# A nanobody against Branchiostoma D-dopachrome decarboxylase

The starting design was a 116-residue nanobody (VHH), modelled against D-dopachrome decarboxylase from Branchiostoma with all three CDR loops and part of its framework in contact. All structures and binding effects described here were computed, and none was measured at the bench.

Target sequence: MPLAHIKTNLSPDQFSDDFMKETSQMIAELLEKEEWRVTVHVDAGQRMLRAGSFEPYIQFEIAAIKSFDDEADKEKYSKAFFDYLSEKLPVKYDRIVVIFHRLASEDVGIKGTLNSILVKK

Starting nanobody: EVQLVESGGGQVETGGSLRLSCQASGSVSEIRLYAWFRQRPGKEREFVATIAMSNGRTTYGSSVKGRFTISRDNAKSTVYLQMNSLKPEDTAVYYCYAQTKWSSSWGQGTQVTVSS

Predicted structure:
């Protein structure tokens, strides 16, 4: 259940439907998850100050079950997200922050129940 | 280091077309993304178009989508902005932008004036 949240001062116009779909596919491939499990949420046009500067900035937060337990995996994912975002958007590498959130399966409600209950079936 | 030089600005009537050019020099192999921005009178600099070097994908601002096309010629290290169906609100200084991993570069800007 990858839940991705892009928070940025970049214009909403930078985030086309095609960008949204591509990002969902990229996350699914990188985390080895089915794409239907992926959510991409973009908060663009926000007032953000990073390191004393209003220049372009992205805070990329991603929550997932089991994907973020290993530091080496997270380092690989961090590099992939940095490269992806700086290749698609006018934001420099040092103006990106990635935050990983570990979710417990029992803390995720889906289909009127818990993910932990569904995966035992 | 990347240097950018724009050209092709000028005056044009409403409904007309212009093509802007931006020639890159220096560390051009390090460029990951080109973009065009513009600054309209009394406004902040705003996004117009991007082209990603990795796969050639383009993105456009909502006010120019369907009218403007970003493209590039790798052999000439040149990025273009084809501007069709121009309107008075397209009057602005247009800036070329190039981004490497750690840095970004801006051109000097070229004036586009669309008369009614």
């Amino acid at each position: 259940m990858p839940l991705a949240h892009i928070k940025t001062n970049l214009s909403p116009d930078q985030f086309s439907d095609d960008f949204m779909k591509e990002t969902s596919q990229m996350i699914a491939e990188l985390l080895e998850k089915e794409e239907w499990r992926v959510t991409v949420h973009v908060d663009a046009g926000q007032r953000m100050l990073r390191a004393g500067s209003f220049e372009p900035y992205i805070q990329f937060e991603i929550a997932a079950i089991k994907s973020f337990d290993d530091e080496a995996d997270k380092e690989k994912y961090s590099k992939a997200f940095f490269d992806y975002l700086s290749e698609k958007l006018p934001v420099k590498y040092d103006r990106i922050v990635v935050i990983f959130h570990r979710l417990a399966s029992e803390d995720v409600g889906i289909k009127g129940t818990l993910n932990s209950i569904l995966v035992k079936k | 280091e990347v240097q950018l030089v724009e050209s092709g600005g000028g005056q044009v009537e409403t409904g007309g077309s212009l093509r802007l050019s931006c020639q890159a020099s220096g560390s051009v192999s390090e460029i990951r993304l080109y973009a065009w921005f513009r600054q309209r009178p009394g406004k902040e600099r705003e996004f117009v178009a991007t082209i990603a070097m990795s796969n050639g994908r383009t993105t456009y601002g909502s006010s120019v989508k369907g009218r403007f096309t970003i493209s590039r010629d790798n052999a000439k290290s040149t990025v273009y902005l084809q501007m069709n169906s121009l309107k008075p609100e397209d009057t602005a200084v247009y800036y070329c932008y190039a981004q490497t991993k750690w840095s970004s570069s801006w051109g000097q800007g070229t004036q586009v004036t669309v008369s009614s």

Numbering runs sequentially along each chain and follows no antibody scheme. The nanobody sat over the end of a target helix and the following loop, from Asp83 to Asp94. CDR1 met the helix end, CDR3 lay along the loop, and binder Leu33, Phe37 and Tyr97 gathered around target Pro90. CDR2 reached target Glu22 and Lys88, while framework residues Phe47 and Ser62 met target Asp13. Every mutation was made in the binder, and each mutant was built from and compared with the best design so far.

## CDR3 and the surroundings of target Pro90

Thr100Gly removed a CDR3 side chain that had no lasting contact with the target. The mutant scored below the starting design. Glycine made no steady contact either, and binder Lys101 came near the like-charged target Lys79. The threonine may have helped to hold the loop in shape.

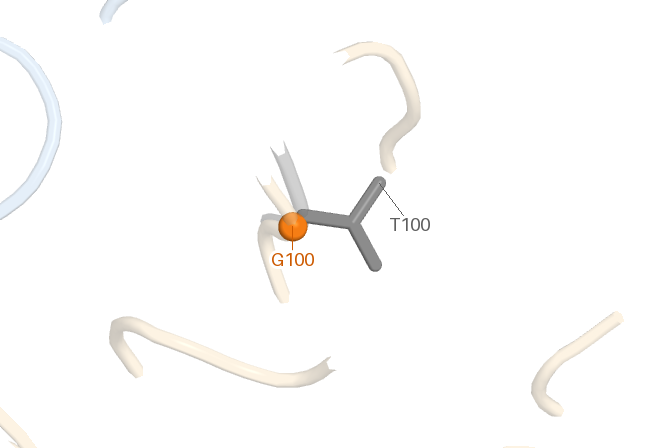
Thr100Gly, with the old side chain in gray and the new residue in orange; target residues, blue in close-ups, are too distant to appear. These views use one predicted model apiece and draw its polar contacts as dashes; some don't hold up in repeat predictions, and the text doesn't count them.

Thr50Phe enlarged a CDR2 residue that only grazed target Gln14 and Pro90. It was predicted to weaken binding. The ring lay against target Lys88, Leu89 and Pro90, but binder Leu33 lost its contact with that lysine, which suggests crowding.

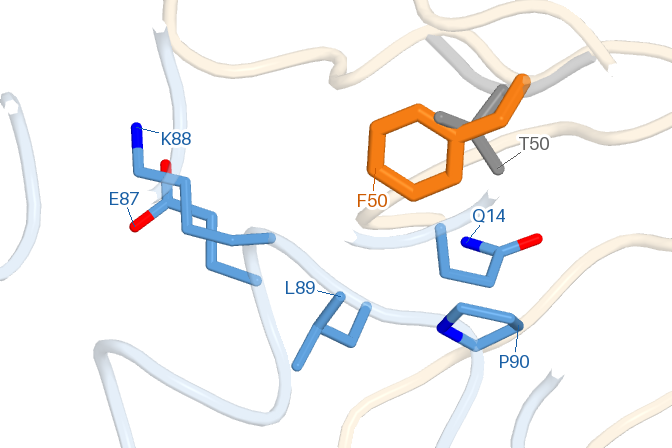
Thr50Phe among target Gln14, Lys88, Leu89 and Pro90.

Gln99Glu altered a CDR3 residue that hydrogen-bonded to the backbone of target Ser86, Leu89 and Val91 and rested against Pro90 and Val91. This mutant scored far below the starting design and could not be placed reliably on the target. Glutamate has glutamine's shape, but its charged side chain cannot donate hydrogen bonds, so it probably suited the backbone carbonyls poorly.

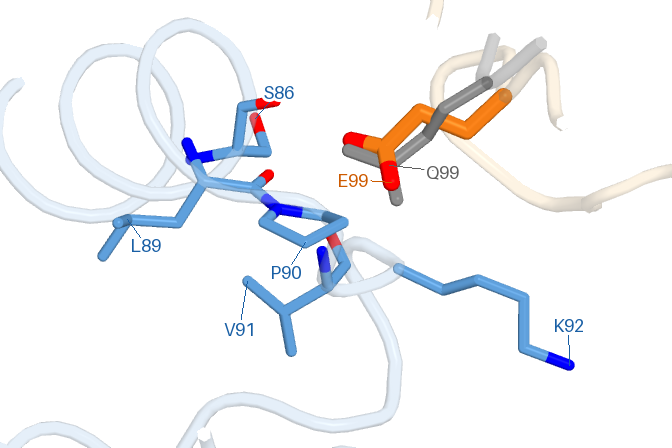
Gln99Glu with target Ser86 and Leu89 through Lys92.

Gln99Val/Lys101Gln changed the same glutamine along with binder Lys101, which lay against target Tyr93 and shared a backbone hydrogen bond with it. The pair underperformed in silico. Gln101 kept both contacts, whereas Val99 touched target Pro90, Val91 and Lys92 without hydrogen bonding. Binder Trp102 and Ser104 also lost contact with target Asp94 and Lys92, respectively. The missing amide at 99 is a likely cause, although neither mutation was tested alone.

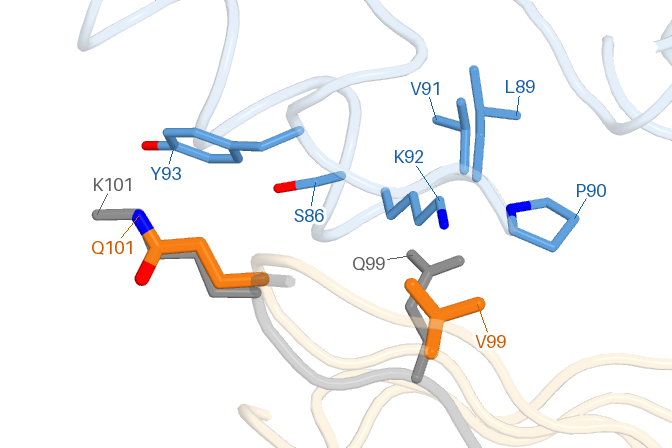
Gln99Val/Lys101Gln alongside target Ser86 and Leu89 through Tyr93.

Ala52Tyr put a ring at a CDR2 position that had only brushed target Glu87. It was predicted to be very harmful. No dependable binding arrangement emerged, perhaps because there was too little room for tyrosine.

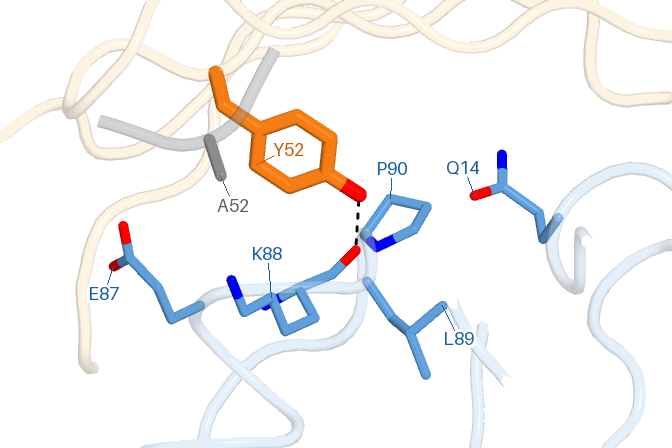
Ala52Tyr near target Gln14 and Glu87 through Pro90.

Trp102Met replaced the CDR3 tryptophan that covered target Tyr93 and Asp94. The mutant was expected to be a weaker binder. Methionine retained only the tyrosine contact, presumably because it lacks the breadth of an indole ring.

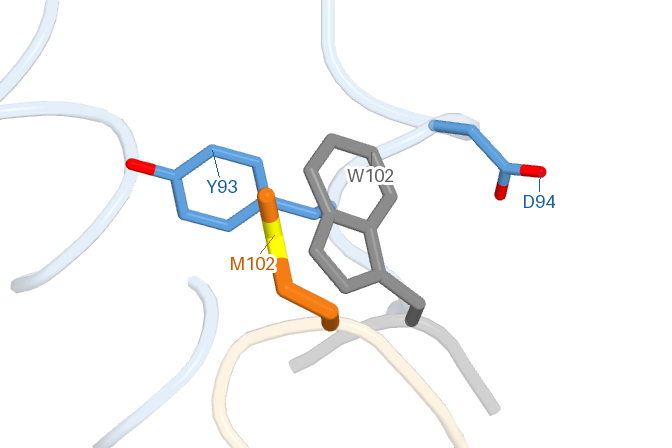
Trp102Met beside target Tyr93 and Asp94.

Trp102Lys exchanged that same ring for a flexible, charged chain, and scored below the starting design. Lysine merely skimmed target Lys92 and Tyr93, and binder Lys101 approached target Lys79. Lost packing again seems likely to have mattered, possibly along with charge repulsion.

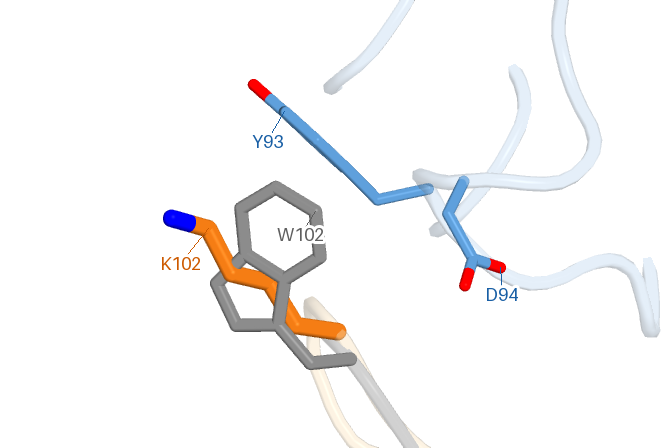
Trp102Lys beside target Tyr93 and Asp94.

Thr50Tyr revisited the threonine lying lightly against target Gln14 and Pro90. It was predicted to weaken binding greatly, and the nanobody's placement became uncertain. As with phenylalanine, bulk was the probable obstacle, now with a hydroxyl to accommodate as well.

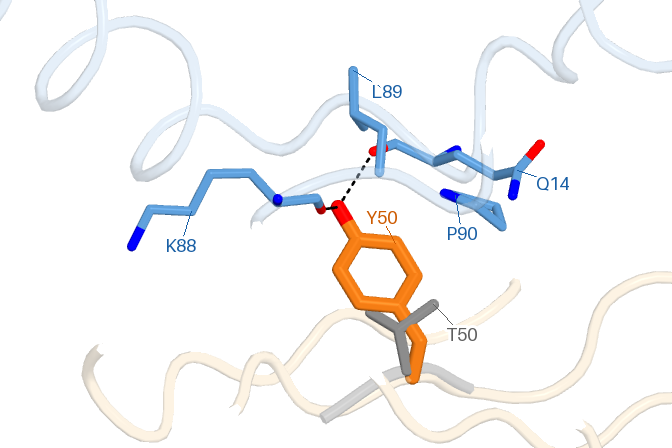
Thr50Tyr among target Gln14, Lys88, Leu89 and Pro90.

## CDR2 beside target Glu22 and Lys88

Arg57Gln replaced a CDR2 arginine that leaned on target Glu22 and formed a salt bridge with it. The mutant outperformed the starting design in silico and became the best design so far. Glutamine made only glancing contact with target Asp18, Glu22 and Lys88, so new contacts do not explain the gain. Removing a positive charge near that lysine may have been worth more than the salt bridge.

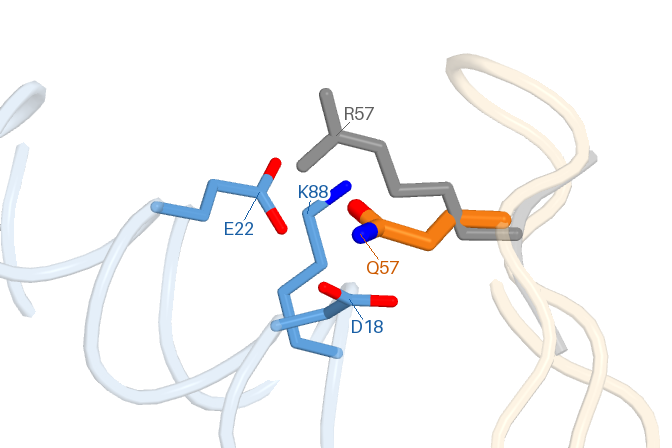
Arg57Gln facing target Asp18, Glu22 and Lys88.

Thr50Ser took a methyl group from the threonine, which now grazed only target Gln14. The mutation was predicted to be harmful. Serine brushed target Lys88, binder Ser54 gained a hydrogen bond to target Glu87, and binder Ser104 came away from target Lys92. The methyl may have supported the nanobody's own packing.

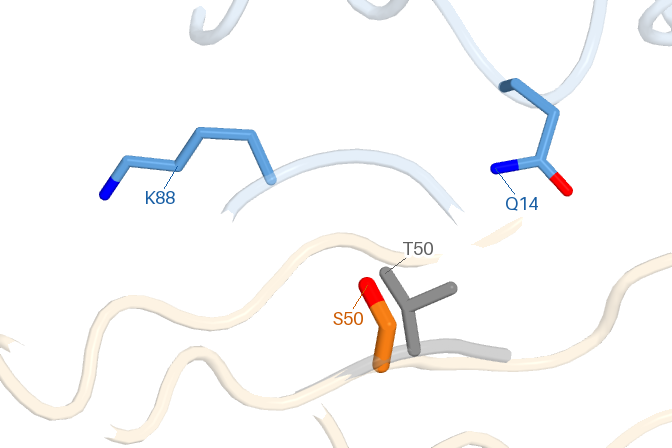
Thr50Ser with target Gln14 and Lys88.

Val28Thr/Asn55Asp changed a CDR1 valine with no steady target contact and a CDR2 asparagine then hydrogen-bonded to target Glu22 and Lys88. The pair was predicted to strengthen binding, and both were carried forward. Thr28 stayed off the target, while Asp55 formed a salt bridge with target Lys88 despite the nearby negative charge of Glu22. That bridge is a plausible reason, but the two contributions were not separated.

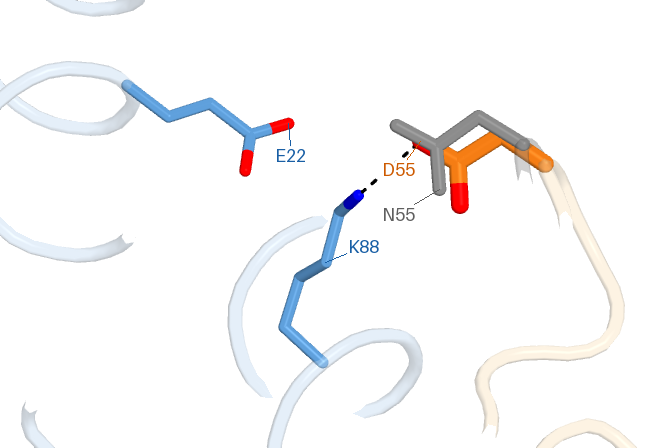
Asn55Asp with target Glu22 and Lys88.

Gln57Met replaced the glutamine, which in this background hydrogen-bonded to target Glu22 and Lys88. The mutant scored above the best design so far and took its place. Methionine settled against target Phe19 and Lys88. An aromatic ring and the hydrocarbon stem of a lysine can offer a nonpolar patch amid charges, which probably suited it.

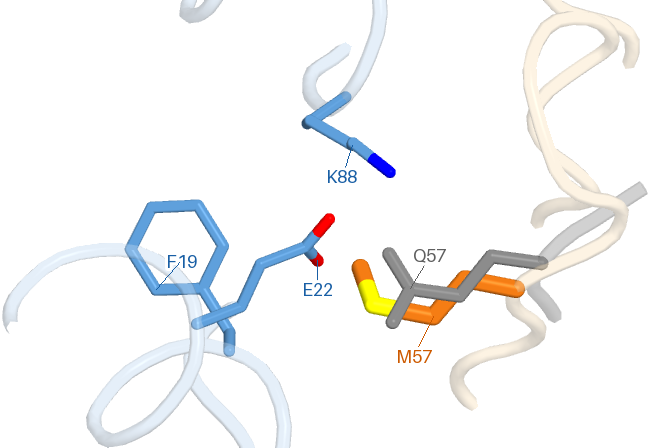
Gln57Met next to target Phe19, Glu22 and Lys88.

## Across the CDR3 and CDR2 contacts

Gln99Ile put a branched, nonpolar residue in place of the glutamine bonded to the backbone of target Ser86, Leu89 and Val91. The mutant was expected to be a much weaker binder. Isoleucine touched target Pro90, Val91 and Lys92, but the hydrogen bonds were gone and binder Phe37 lost contact with the proline. Packing apparently could not substitute for the amide.

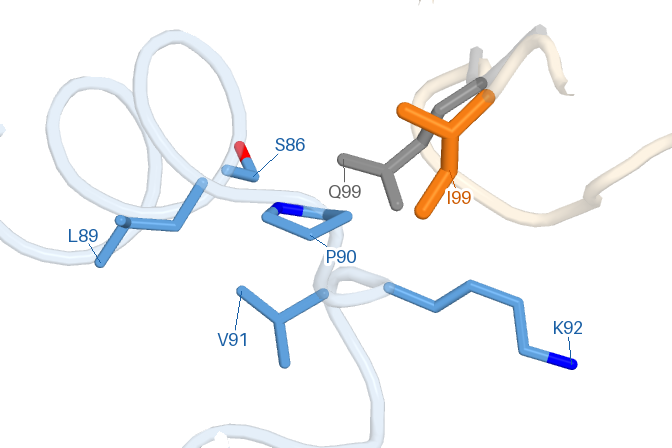
Gln99Ile with target Ser86 and Leu89 through Lys92.

Lys101Leu/Ser103Asn altered the lysine against target Tyr93 and a serine that just reached target Lys92. Together they underperformed in silico. Both positions kept their contacts, while binder Arg32 traded its hydrogen bond to target Ser86 for one to the backbone of Asp83. These small shifts do not clearly explain the result or single out either mutation.

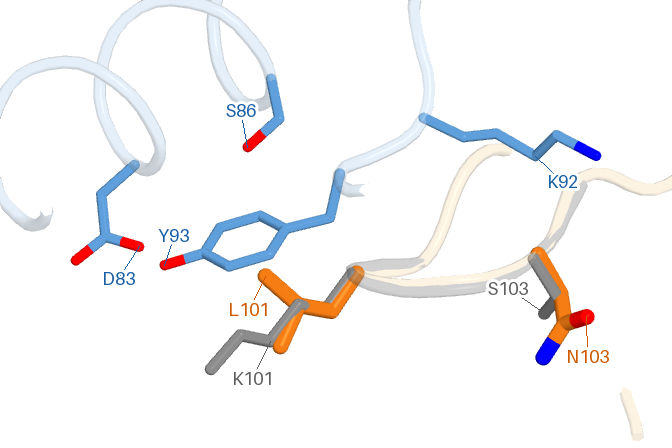
Lys101Leu/Ser103Asn with target Asp83, Ser86, Lys92 and Tyr93.

Thr50Ala trimmed the threonine that skimmed target Gln14, and was predicted to weaken binding. Alanine had no steady target contact. Binder Met57 gained contact with target Glu22, but binder Ser62 lost a backbone hydrogen bond to target Asp13. Since larger and smaller residues both fared worse, threonine probably fitted this space closely.

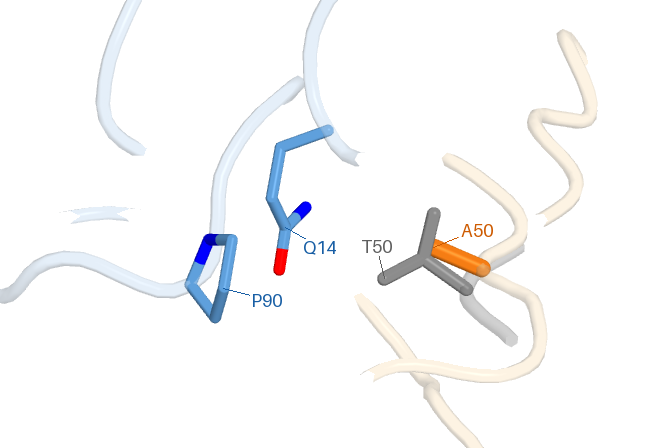
Thr50Ala near target Gln14 and Pro90.

Ser103Gln lengthened the CDR3 serine at the edge of target Lys92. It was predicted to be harmless but brought no gain, and was not kept. Glutamine made the same faint contact, suggesting that this side chain contributed little.

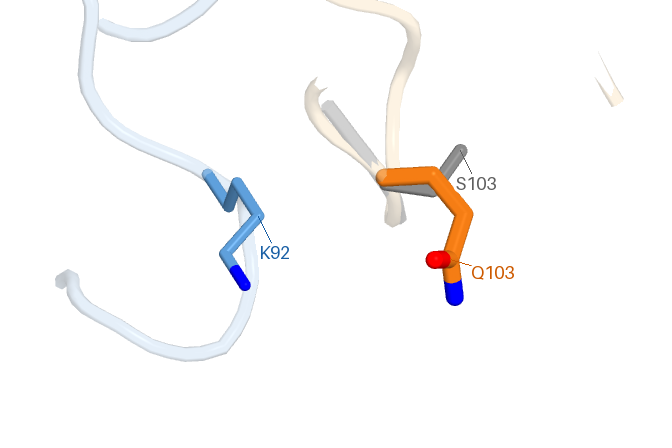
Ser103Gln beside target Lys92.

Met57His replaced the methionine resting on target Phe19 and Lys88. The mutant scored below the best design so far. Histidine only grazed target Asp18, Glu22 and Lys88, and its stiffer, more polar side chain seemingly could not reproduce the nonpolar fit.

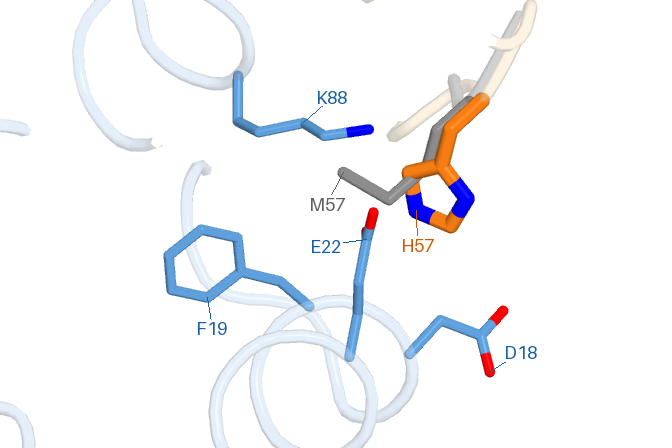
Met57His facing target Asp18, Phe19, Glu22 and Lys88.

## CDR1 at the end of the target helix

Leu33Tyr enlarged the CDR1 leucine seated against target Lys88, Leu89 and Pro90. It underperformed in silico by a wide margin. Tyrosine hydrogen-bonded to the backbone of target Glu87, Lys88 and Leu89, and new contacts appeared elsewhere, including a salt bridge from binder Glu44 to target Arg47. However, binder Arg32 lost its contacts with target Asp83 and Glu87, and binder Phe37 left target Pro90. The ring probably shifted the whole nanobody, costing more than the added bonds returned.

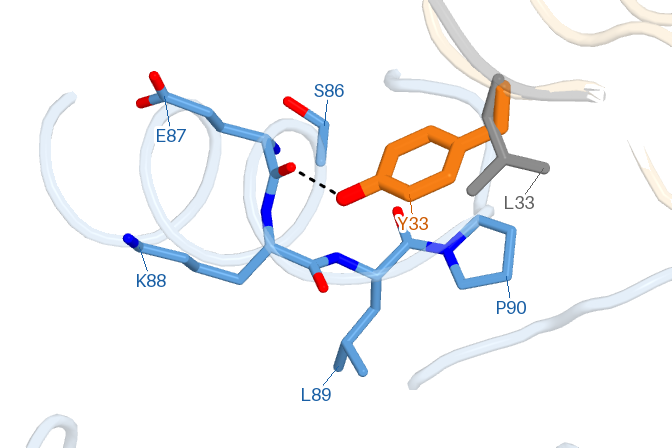
Leu33Tyr with target Ser86 through Pro90, the old binder overlaid on the new pose.

Arg32Glu reversed the charge of a CDR1 residue that formed a salt bridge with target Asp83, hydrogen-bonded to Ser86 and lay against Glu87. The mutant scored about level with the best design so far and was not adopted. Glutamate kept the latter two contacts despite the like charge of target Glu87. Binder Lys101 took over the salt bridge to target Asp83, which may have compensated.

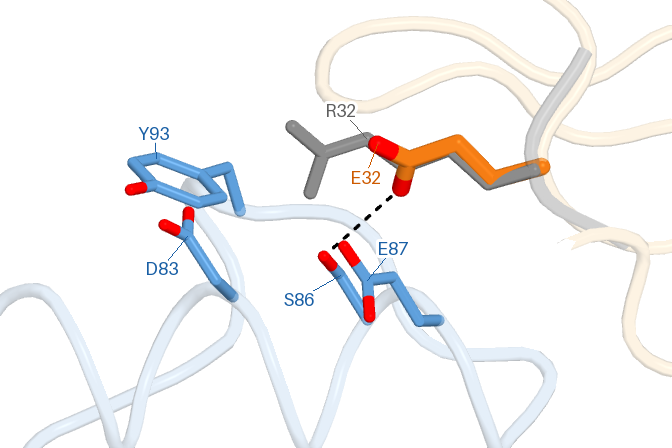
Arg32Glu with target Asp83, Ser86, Glu87 and Tyr93.

## The interface as a whole

The best design overall carried Val28Thr/Asn55Asp/Arg57Met. It scored far above the starting design, and its interface was predicted with confidence.

Final nanobody: EVQLVESGGGQVETGGSLRLSCQASGSTSEIRLYAWFRQRPGKEREFVATIAMSDGMTTYGSSVKGRFTISRDNAKSTVYLQMNSLKPEDTAVYYCYAQTKWSSSWGQGTQVTVSS

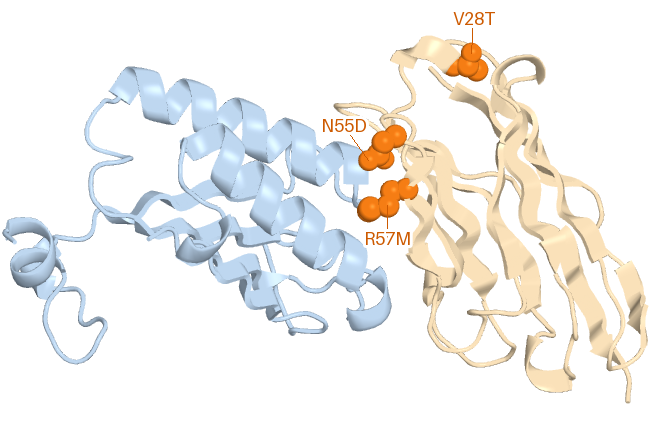
The final complex, with the target in pale blue, the binder in pale orange and the side chains changed from the start as orange spheres.

The predictions favored a binder that offered the amide of Gln99 to the backbone of target Ser86, Leu89 and Val91, and surrounded target Pro90 with Leu33, Phe37 and Tyr97, although the last two were never varied. They also favored the broad ring of binder Trp102 over target Tyr93 and Asp94. In CDR2, they preferred threonine at 50 and a flexible, nonpolar methionine at 57 against target Phe19 and Lys88. Aspartate at 55 appeared to suit that lysine, though it was tested only together with Thr28.

Binder positions 32 and 103 tolerated glutamate and glutamine, respectively. The predictions argued against aromatic bulk at binder positions 33, 50 and 52, smaller residues at 50, acidic or nonpolar replacements at 99, glycine at 100 and slender chains at 102. Added contacts were a poor guide to predicted binding when they displaced existing ones.